# Antibody variants against a YCII-related domain-containing protein

The target is a bacterial YCII-related domain-containing protein.

Target sequence: MTTLFAIHALDRDGALPVRLAHYDAHKAFLSDTSAHGVRIVMSGPLMSDDGEAMIGSLFLVEAPDRSHVEAFNRADPFHAAGIWRAVTITRFLRRQG

Starting antibody Fv (heavy chain H: and light chain L:, each numbered sequentially): VH: EVQLVQSGAEVKKPGASVKVSCKASGYTFTYYSIHWVRQAPGQGLEWIGGINLFNLRPFYRRKFQGRVTMTADTSTSTVYMELSSLRSEDTAVYYCARSPYFFSYLRYWGQGTLVTVSS VL: DVQVTQSPSSLSASVGDRVTITCRSSESINPNGWPYLVSWYLHKPGKAPQLLIYEDSVRASGVPDRFSGSGSGTDFTLTISSLQPEDFATYYCQQGDDYTSTFGQGTKVEIK

Modelled complex:
């Protein structure tokens, strides 16, 4: 049985150059999540209101439990690069979409 | 205050090369990508490629691979597009435009540079 | 490369008319499984193109609310709810992702 989780990750101040430098590694990591037992339902950058800058990451994932989601988040190249100042993992119940 | 100012019109013969410049101001140059788009007379817009300025790595439309080179000089905040082995079909107005990294939508545009290729 | 077909190639309409322009692509998802995104532009002779819509349906800053984008997958529409005299222009859709982009062939909108 799998449960949905939201991962809300906000970038630290000054993280944009580091995020850009690790973007291709992050993209490659997201293309194959089977090793972590996680299925990405949706993901994308959080954006400034004018649409001109990435300021974080948002994921909606299916996983057996929170610990799989935590391991998946820790394995992300963005985590190792220290891009995020705050990561919140919260169980999500899909009512629409 | 974001401005992209391009070099002036060029007239070239077939087989030559042209190098168009695009000078950026009003923002942090290395935080955005620059794309190039052209329009030949009577034709639509055609995307040529772009360059990521944080690492100076270009990406090109397959049609132009091997004929186009995009470079930048970060000290002058200037991007260059060089198109080689020119043909009459390359006669067009060439635009530079700014996009957020890893997206393709083009919010701020240069004024355009007419390149005419004629014998 | 993604193939992008825009229709119609031209149209004539009166001030106040509702105008729709369609954009169809050969693919909705790139090789990495990420969706292609659609943007719409207005282009007048002698001027640089102007961004109207990005991210399929998000209106760019300063663009009047009579312009709207809709659609999903491979089919997208730009709608002008009430055509104004200043809306005479050629309109382009653009589909792209992080390293690729393709413009539609354009739709010339003539007033009257």
């Amino acid at each position: 049985m799998t449960t949905l989780f939201a991962i809300h990750a906000l970038d630290r101040d000054g993280a944009l150059p580091v995020r850009l430098a690790h973007y291709d590694a992050h993209k490659a990591f997201l293309s194959d999540t089977s090793a972590h037992g996680v299925r990405i339902v949706m993901s994308g950058p959080l954006m400034s209101d004018d649409g001109e800058a990435m300021i974080g990451s948002l994921f909606l994932v299916e996983a057996p439990d929170r610990s799989h989601v935590e391991a998946f988040n820790r394995a992300d190249p963005f985590h190792a690069a220290g891009i995020w100042r705050a990561v919140t993992i919260t169980r999500f119940l899909r009512r629409q979409g | 205050e974001v401005q992209l100012v391009q070099s002036g019109a060029e007239v070239k013969k077939p087989g030559a090369s042209v190098k168009v410049s695009c000078k950026a101001s009003g923002y942090t140059f290395t935080y955005y990508s620059i794309h190039w788009v052209r329009q030949a007379p009577g034709q639509g817009l055609e995307w040529i490629g772009g360059i990521n300025l944080f690492n100076l790595r270009p990406f090109y439309r397959r049609k132009f691979q091997g004929r186009v080179t995009m470079t930048a000089d970060t000290s002058t905040s200037t991007v260059y597009m060089e198109l080689s082995s020119l043909r009459s079909e390359d006669t067009a107005v060439y635009y530079c435009a700014r996009s957020p990294y890893f997206f393709s939508y083009l919010r701020y545009w240069g004024q355009g540079t007419l390149v005419t290729v004629s014998s | 490369d993604v193939q992008v077909t825009q229709s119609p190639s031209s149209l004539s309409a009166s001030v106040g008319d509702r105008v729709t322009i369609t954009c169809r692509s050969s693919e909705s998802i790139n090789p990495n499984g990420w969706p292609y995104l659609v943007s719409w532009y207005l282009h007048k002779p002698g001027k640089a193109p102007q961004l109207l819509i990005y991210e399929d349906s998000v209106r760019a800053s300063g663009v009047p609310d009579r312009f709207s984008g809709s659609g999903s997958g491979t089919d997208f529409t730009l709608t002008i709810s009430s055509l104004q005299p200043e809306d005479f222009a050629t309109y382009y859709c653009q589909q792209g992702d992080d390293y690729t982009s393709t413009f539609g062939q354009g739709t010339k909108v003539e007033i009257k």

Nothing here is measured in a lab; all structures and effects on binding are computed predictions.

## Round 1: F to Y at position H:102

Q: What does a hydroxyl on this CDR-H3 ring do?

A: Predicted binding stays about the same, and the start remains the running best. Both rings rest against target L20 and Y23. Tyrosine also reaches target M54, while L:N32 loses touch with target K27.

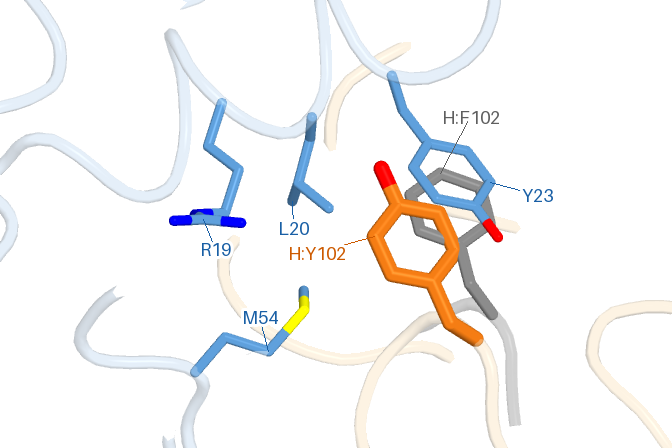
F to Y at position H:102, with the old side chain gray, the new one orange, and target R19, L20, Y23 and M54 blue. Each close-up shows one of several predicted models, with close polar atoms joined by dashes; the text counts only contacts that most of the models share.

## Round 2: Y to H at position H:32, F to K at position H:103

Q: How do histidine and lysine fare here?

A: This variant is expected to be a weaker binder. H:Y32 originally meets target E52, and H:F103 covers target P45 and M47. The variant cannot be placed reliably. A charge probably suits that nonpolar patch poorly, but either change could be responsible.

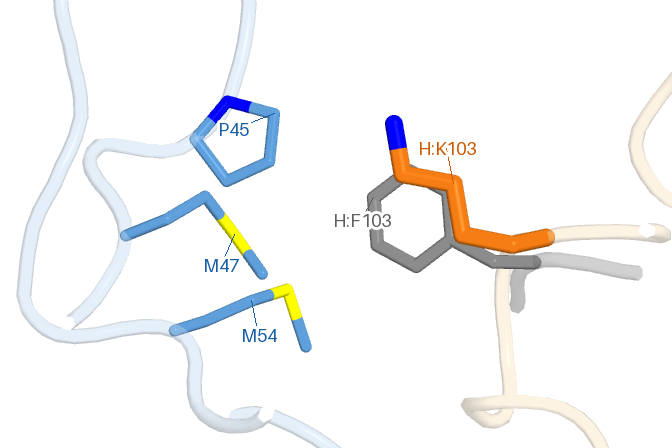
F to K at position H:103, beside target P45, M47 and M54.

## Round 3: Y to T at position H:31, P to G at position H:100

Q: What happens with smaller residues in CDR-H1 and CDR-H3?

A: A much weaker binder is expected. In the running best, H:Y31 lies against target L16 and P17, and H:P100 against target E52. No dependable structure emerges for the variant. Threonine may cover too little surface, glycine may loosen the loop, or both.

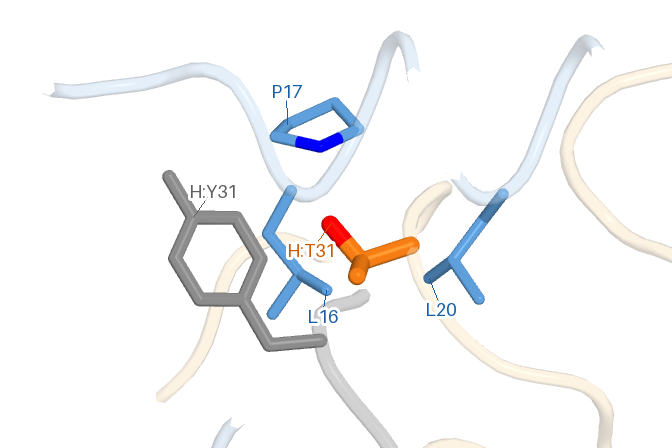
Y to T at position H:31, near target L16, P17 and L20.

## Round 4: F to L at position H:54, F to Y at position H:102

Q: What if two neighbours of target L20 change together?

A: Expected binding is essentially unchanged, so neither change is kept. Leucine at H:54 touches target L20 as phenylalanine does, suggesting that the ring is dispensable. H:Y102 retains target L20 and Y23, adds contact with R19 and M54, and hydrogen-bonds to the R19 backbone, without evident benefit.

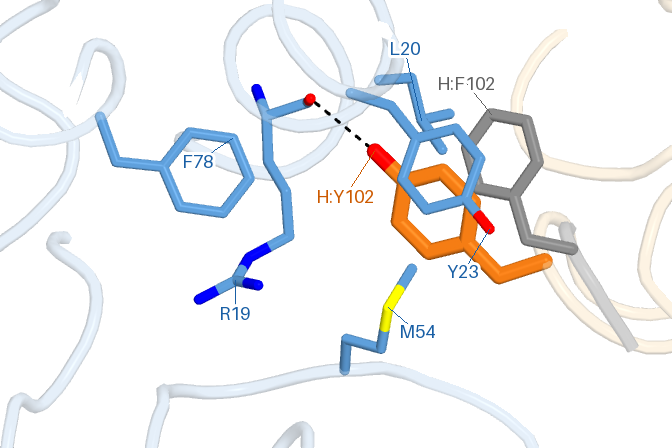
F to Y at position H:102, among target R19, L20, Y23, M54 and F78.

## Round 5: D to I at position L:98

Q: How does a hydrophobic residue compare with this CDR-L3 acid?

A: Isoleucine is expected to give a weaker binder. L:D98 sits against target Y23, hydrogen-bonds to it and forms a salt bridge with target K27. Isoleucine can make neither polar interaction, a likely explanation, although the variant's binding position is uncertain.

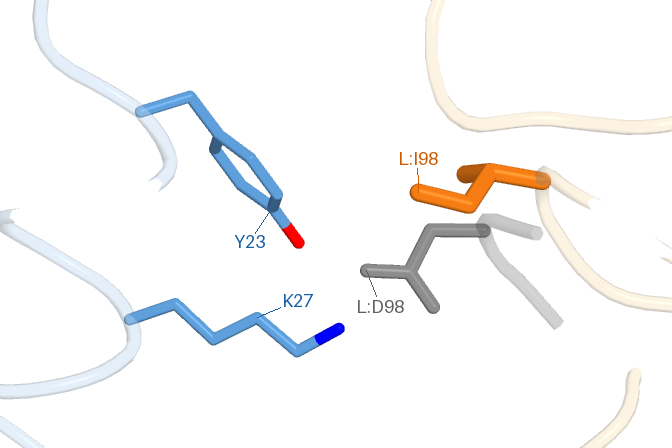
D to I at position L:98, beside target Y23 and K27.

## Round 6: W to M at position L:34

Q: What comes of exchanging a broad ring for a flexible chain?

A: The result is expected to be a weaker binder. L:W34 in CDR-L1 leans on Y23 and K27 of a target helix. Methionine probably covers them less well, but there is no trustworthy complex to confirm this.

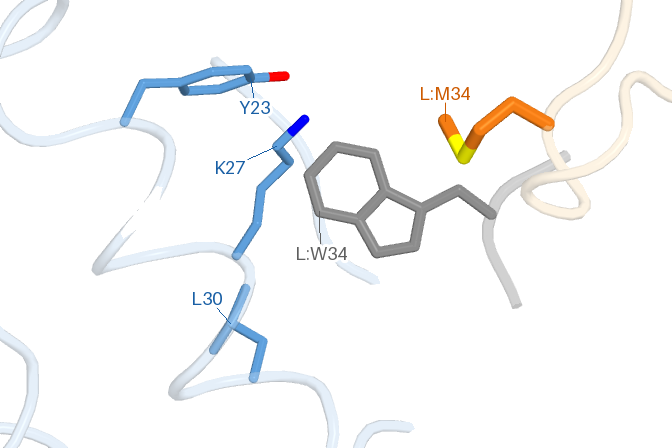
W to M at position L:34, near target Y23, K27 and L30.

## Round 7: Y to F at position H:32, N to D at position L:32

Q: What follows when CDR-H1 drops a hydroxyl and CDR-L1 takes on a charge?

A: The design is expected to be a stronger binder and becomes the running best, with both changes kept. H:F32 touches target E52 as tyrosine does. L:D32 keeps asparagine's contact with target K27 and adds a salt bridge to it. That pairing is a plausible cause, though the changes are not tested separately.

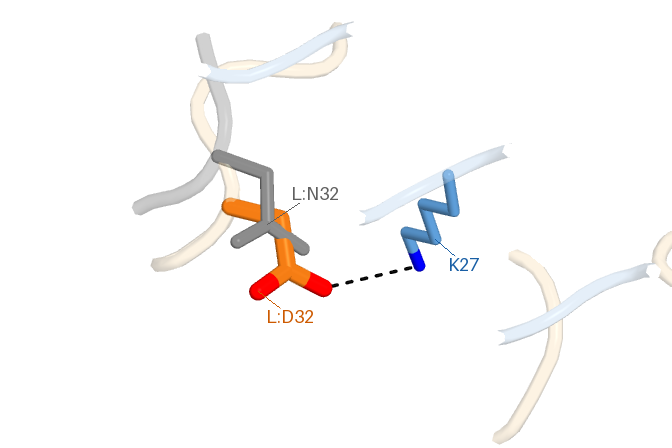
N to D at position L:32, beside target K27.

## Round 8: Y to N at position L:99

Q: How does a smaller polar residue do here?

A: It is expected to make a weaker binder. L:Y99 hydrogen-bonds to target D24, whereas asparagine, presumably too short, finds no lasting contact. The bond from L:D98 to target Y23 also disappears, although H:Y31 picks up target P17.

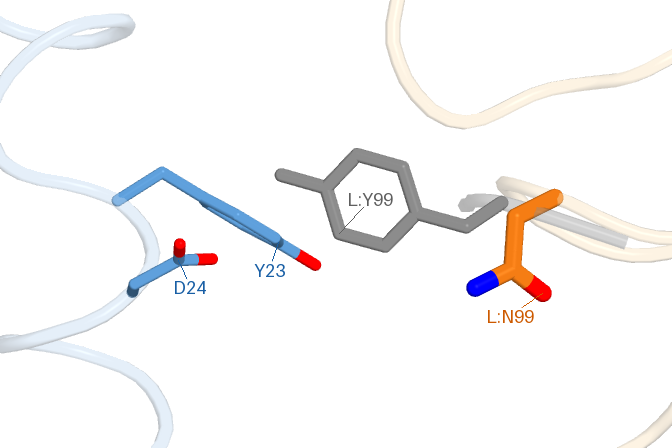
Y to N at position L:99, near target Y23 and D24.

## Round 9: Y to F at position L:99

Q: What if the ring stays and only the hydroxyl goes?

A: Again, a weaker binder is expected. Phenylalanine cannot hydrogen-bond to target D24 and makes no consistent contact, while H:Y31 again gains target P17. Together, the two variants suggest that L:99 needs a donor with tyrosine's reach.

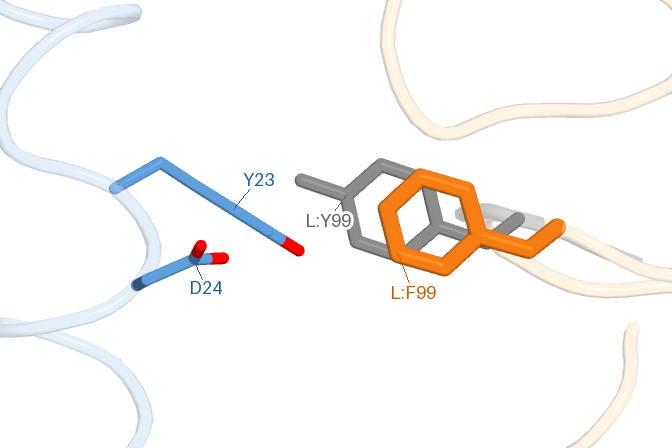
Y to F at position L:99, near target Y23 and D24.

## Round 10: Y to P at position H:101

Q: What does a second consecutive proline do in CDR-H3?

A: This design is expected to be a much stronger binder and is the new running best. Proline, like tyrosine, rests on target L20. H:Y31 gains target P17 and L:W34 gains target L30. However, L:D32 loses its contact and salt bridge with target K27, while L:D98 loses its bond to target Y23 and nears the like-charged D24.

These mixed contacts do not explain so large a gain. Proline may stiffen the loop in a shape that fits the target.

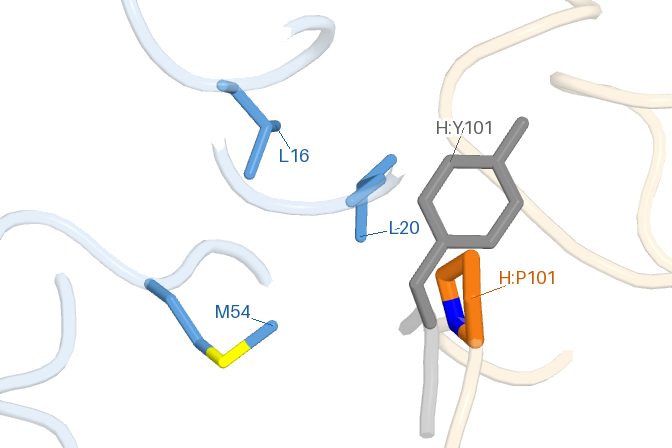
Y to P at position H:101, near target L16, L20 and M54.

## Round 11: F to Y at position H:32, P to I at position H:101

Q: How does restoring this tyrosine combine with a branched residue in CDR-H3?

A: Predicted binding is about level, so the running best keeps H:F32 and H:P101. Isoleucine maintains contact with target L20, while H:Y32 only grazes target E52. Among other shifts, L:D32 regains its salt bridge to target K27 and L:W34 leaves target L30. Unless the changes offset each other, H:101 may simply favor a compact nonpolar residue, without requiring proline.

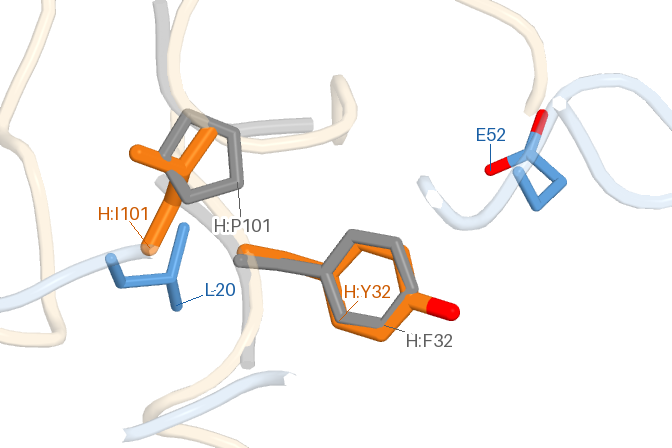
P to I at position H:101 and F to Y at position H:32, with target L20 and E52.

## Round 12: F to Y at position H:102

Q: How does this tyrosine behave next to H:P101?

A: The variant is expected to bind about equally well and is set aside. Its ring still meets target L20 and Y23, and it adds a hydrogen bond to the L20 backbone. That bond may only repay the cost of taking the hydroxyl out of water.

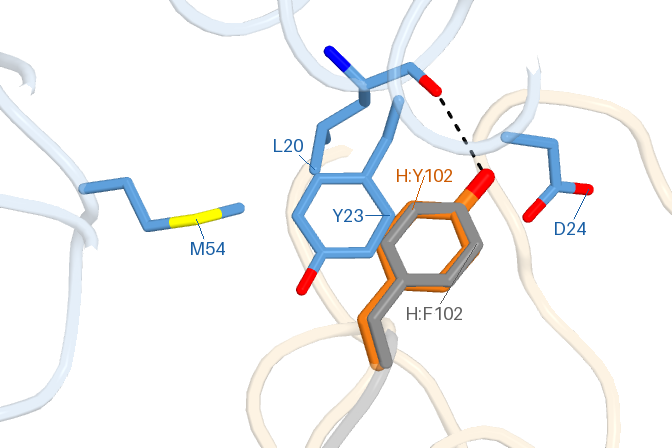
F to Y at position H:102, among target L20, Y23, D24 and M54.

## Round 13: Y to H at position H:105

Q: What does histidine do against the target's loop?

A: It is expected to yield a stronger binder and joins the running best. Histidine preserves tyrosine's hydrogen bond to the target G51 backbone and adds one to target E52; its ring nitrogens plausibly suit this polar site. L:Y54 also bonds to the target D50 backbone, L:D32 recovers its salt bridge with target K27, and L:D98 no longer crowds target D24. Any of these may contribute, though L:W34 loses target L30.

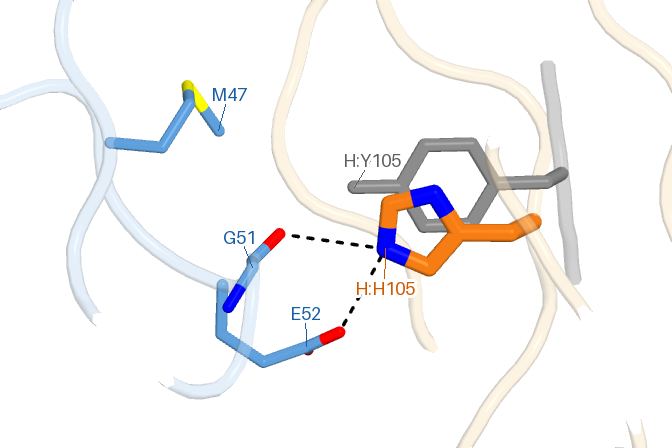
Y to H at position H:105, beside target M47, G51 and E52.

## Round 14: V to N at position L:58

Q: What is the effect of a polar residue at this CDR-L2 site?

A: The expectation is a weaker binder. Neither valine nor asparagine holds a contact with the target, so the effect is probably indirect. L:Y54 loses its bond to the target D50 backbone and L:D98 approaches the like-charged target D24, although L:W34 regains target L30.

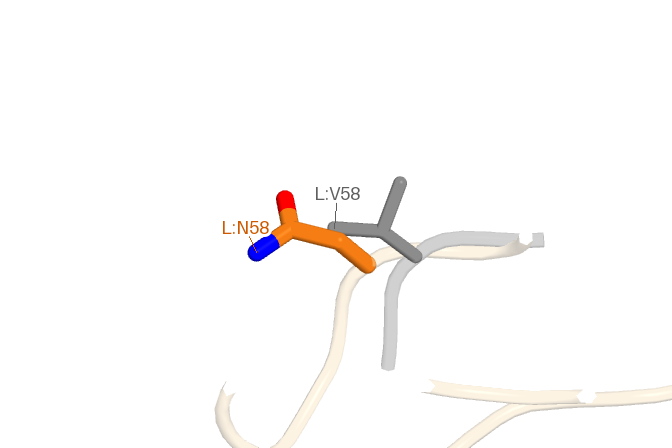
V to N at position L:58, with no target residue close enough to draw.

## Round 15: F to Y at position H:102, D to G at position L:32

Q: What happens when this tyrosine comes with a glycine in CDR-L1?

A: The pair is expected to produce a weaker binder and is not kept. H:Y102 retains target L20 and Y23 and bonds to the L20 backbone, and L:W34 gains target L30. Glycine gives up aspartate's contact and salt bridge with target K27. Since the tyrosine alone makes little difference in earlier backgrounds, glycine is the likelier cause.

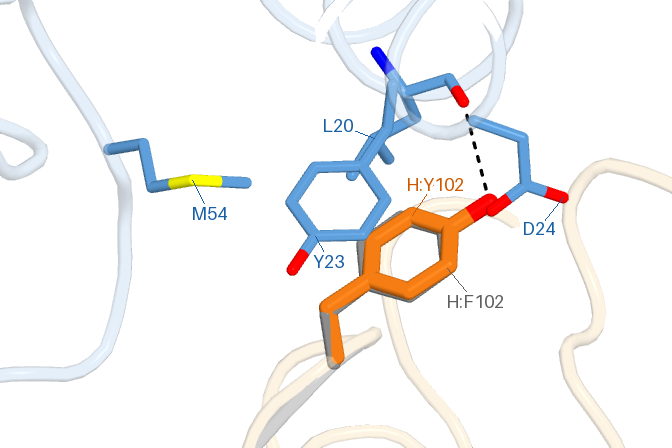
F to Y at position H:102, near target L20, Y23, D24 and M54.

## The final design

The overall best comes from round 13 and is expected to be a much stronger binder than the start. It carries Y to F at position H:32, Y to P at position H:101, Y to H at position H:105 and N to D at position L:32.

Final sequence: VH: EVQLVQSGAEVKKPGASVKVSCKASGYTFTYFSIHWVRQAPGQGLEWIGGINLFNLRPFYRRKFQGRVTMTADTSTSTVYMELSSLRSEDTAVYYCARSPPFFSHLRYWGQGTLVTVSS VL: DVQVTQSPSSLSASVGDRVTITCRSSESINPDGWPYLVSWYLHKPGKAPQLLIYEDSVRASGVPDRFSGSGSGTDFTLTISSLQPEDFATYYCQQGDDYTSTFGQGTKVEIK

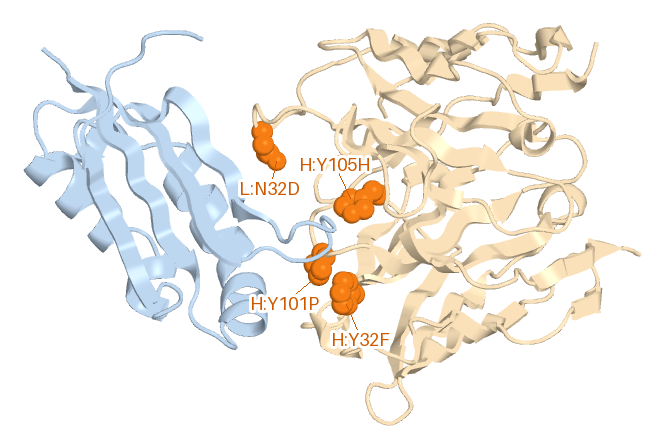
The whole final complex, with the target pale blue, the binder pale orange and side chains that differ from the start as orange spheres.

## What this target wants from a binder

The predictions favor hydrophobic cover for target L16, P17, L20 and Y23, supplied by H:Y31, H:F54, H:P101 and H:F102, with H:F103 over target M47 and M54. A compact nonpolar residue appears best at H:101, while H:54 tolerates leucine and H:102 tolerates tyrosine.

At the target's D50 to E52 loop, they favor positive charges and hydrogen-bonding groups. H:R98 and H:R107 pair with E52, which H:F32 and H:P100 flank. H:H105 bonds to G51 and E52, and H:R107 and L:Y54 bond to the D50 backbone.

Around target Y23, D24 and K27, they favor acids at L:32 and L:98, a broad ring at L:34 and tyrosine's hydroxyl at L:99.

The predictions argue against removing those light-chain features, or placing asparagine at L:58. They also disfavor histidine at H:32 combined with lysine at H:103, and especially threonine at H:31 combined with glycine at H:100.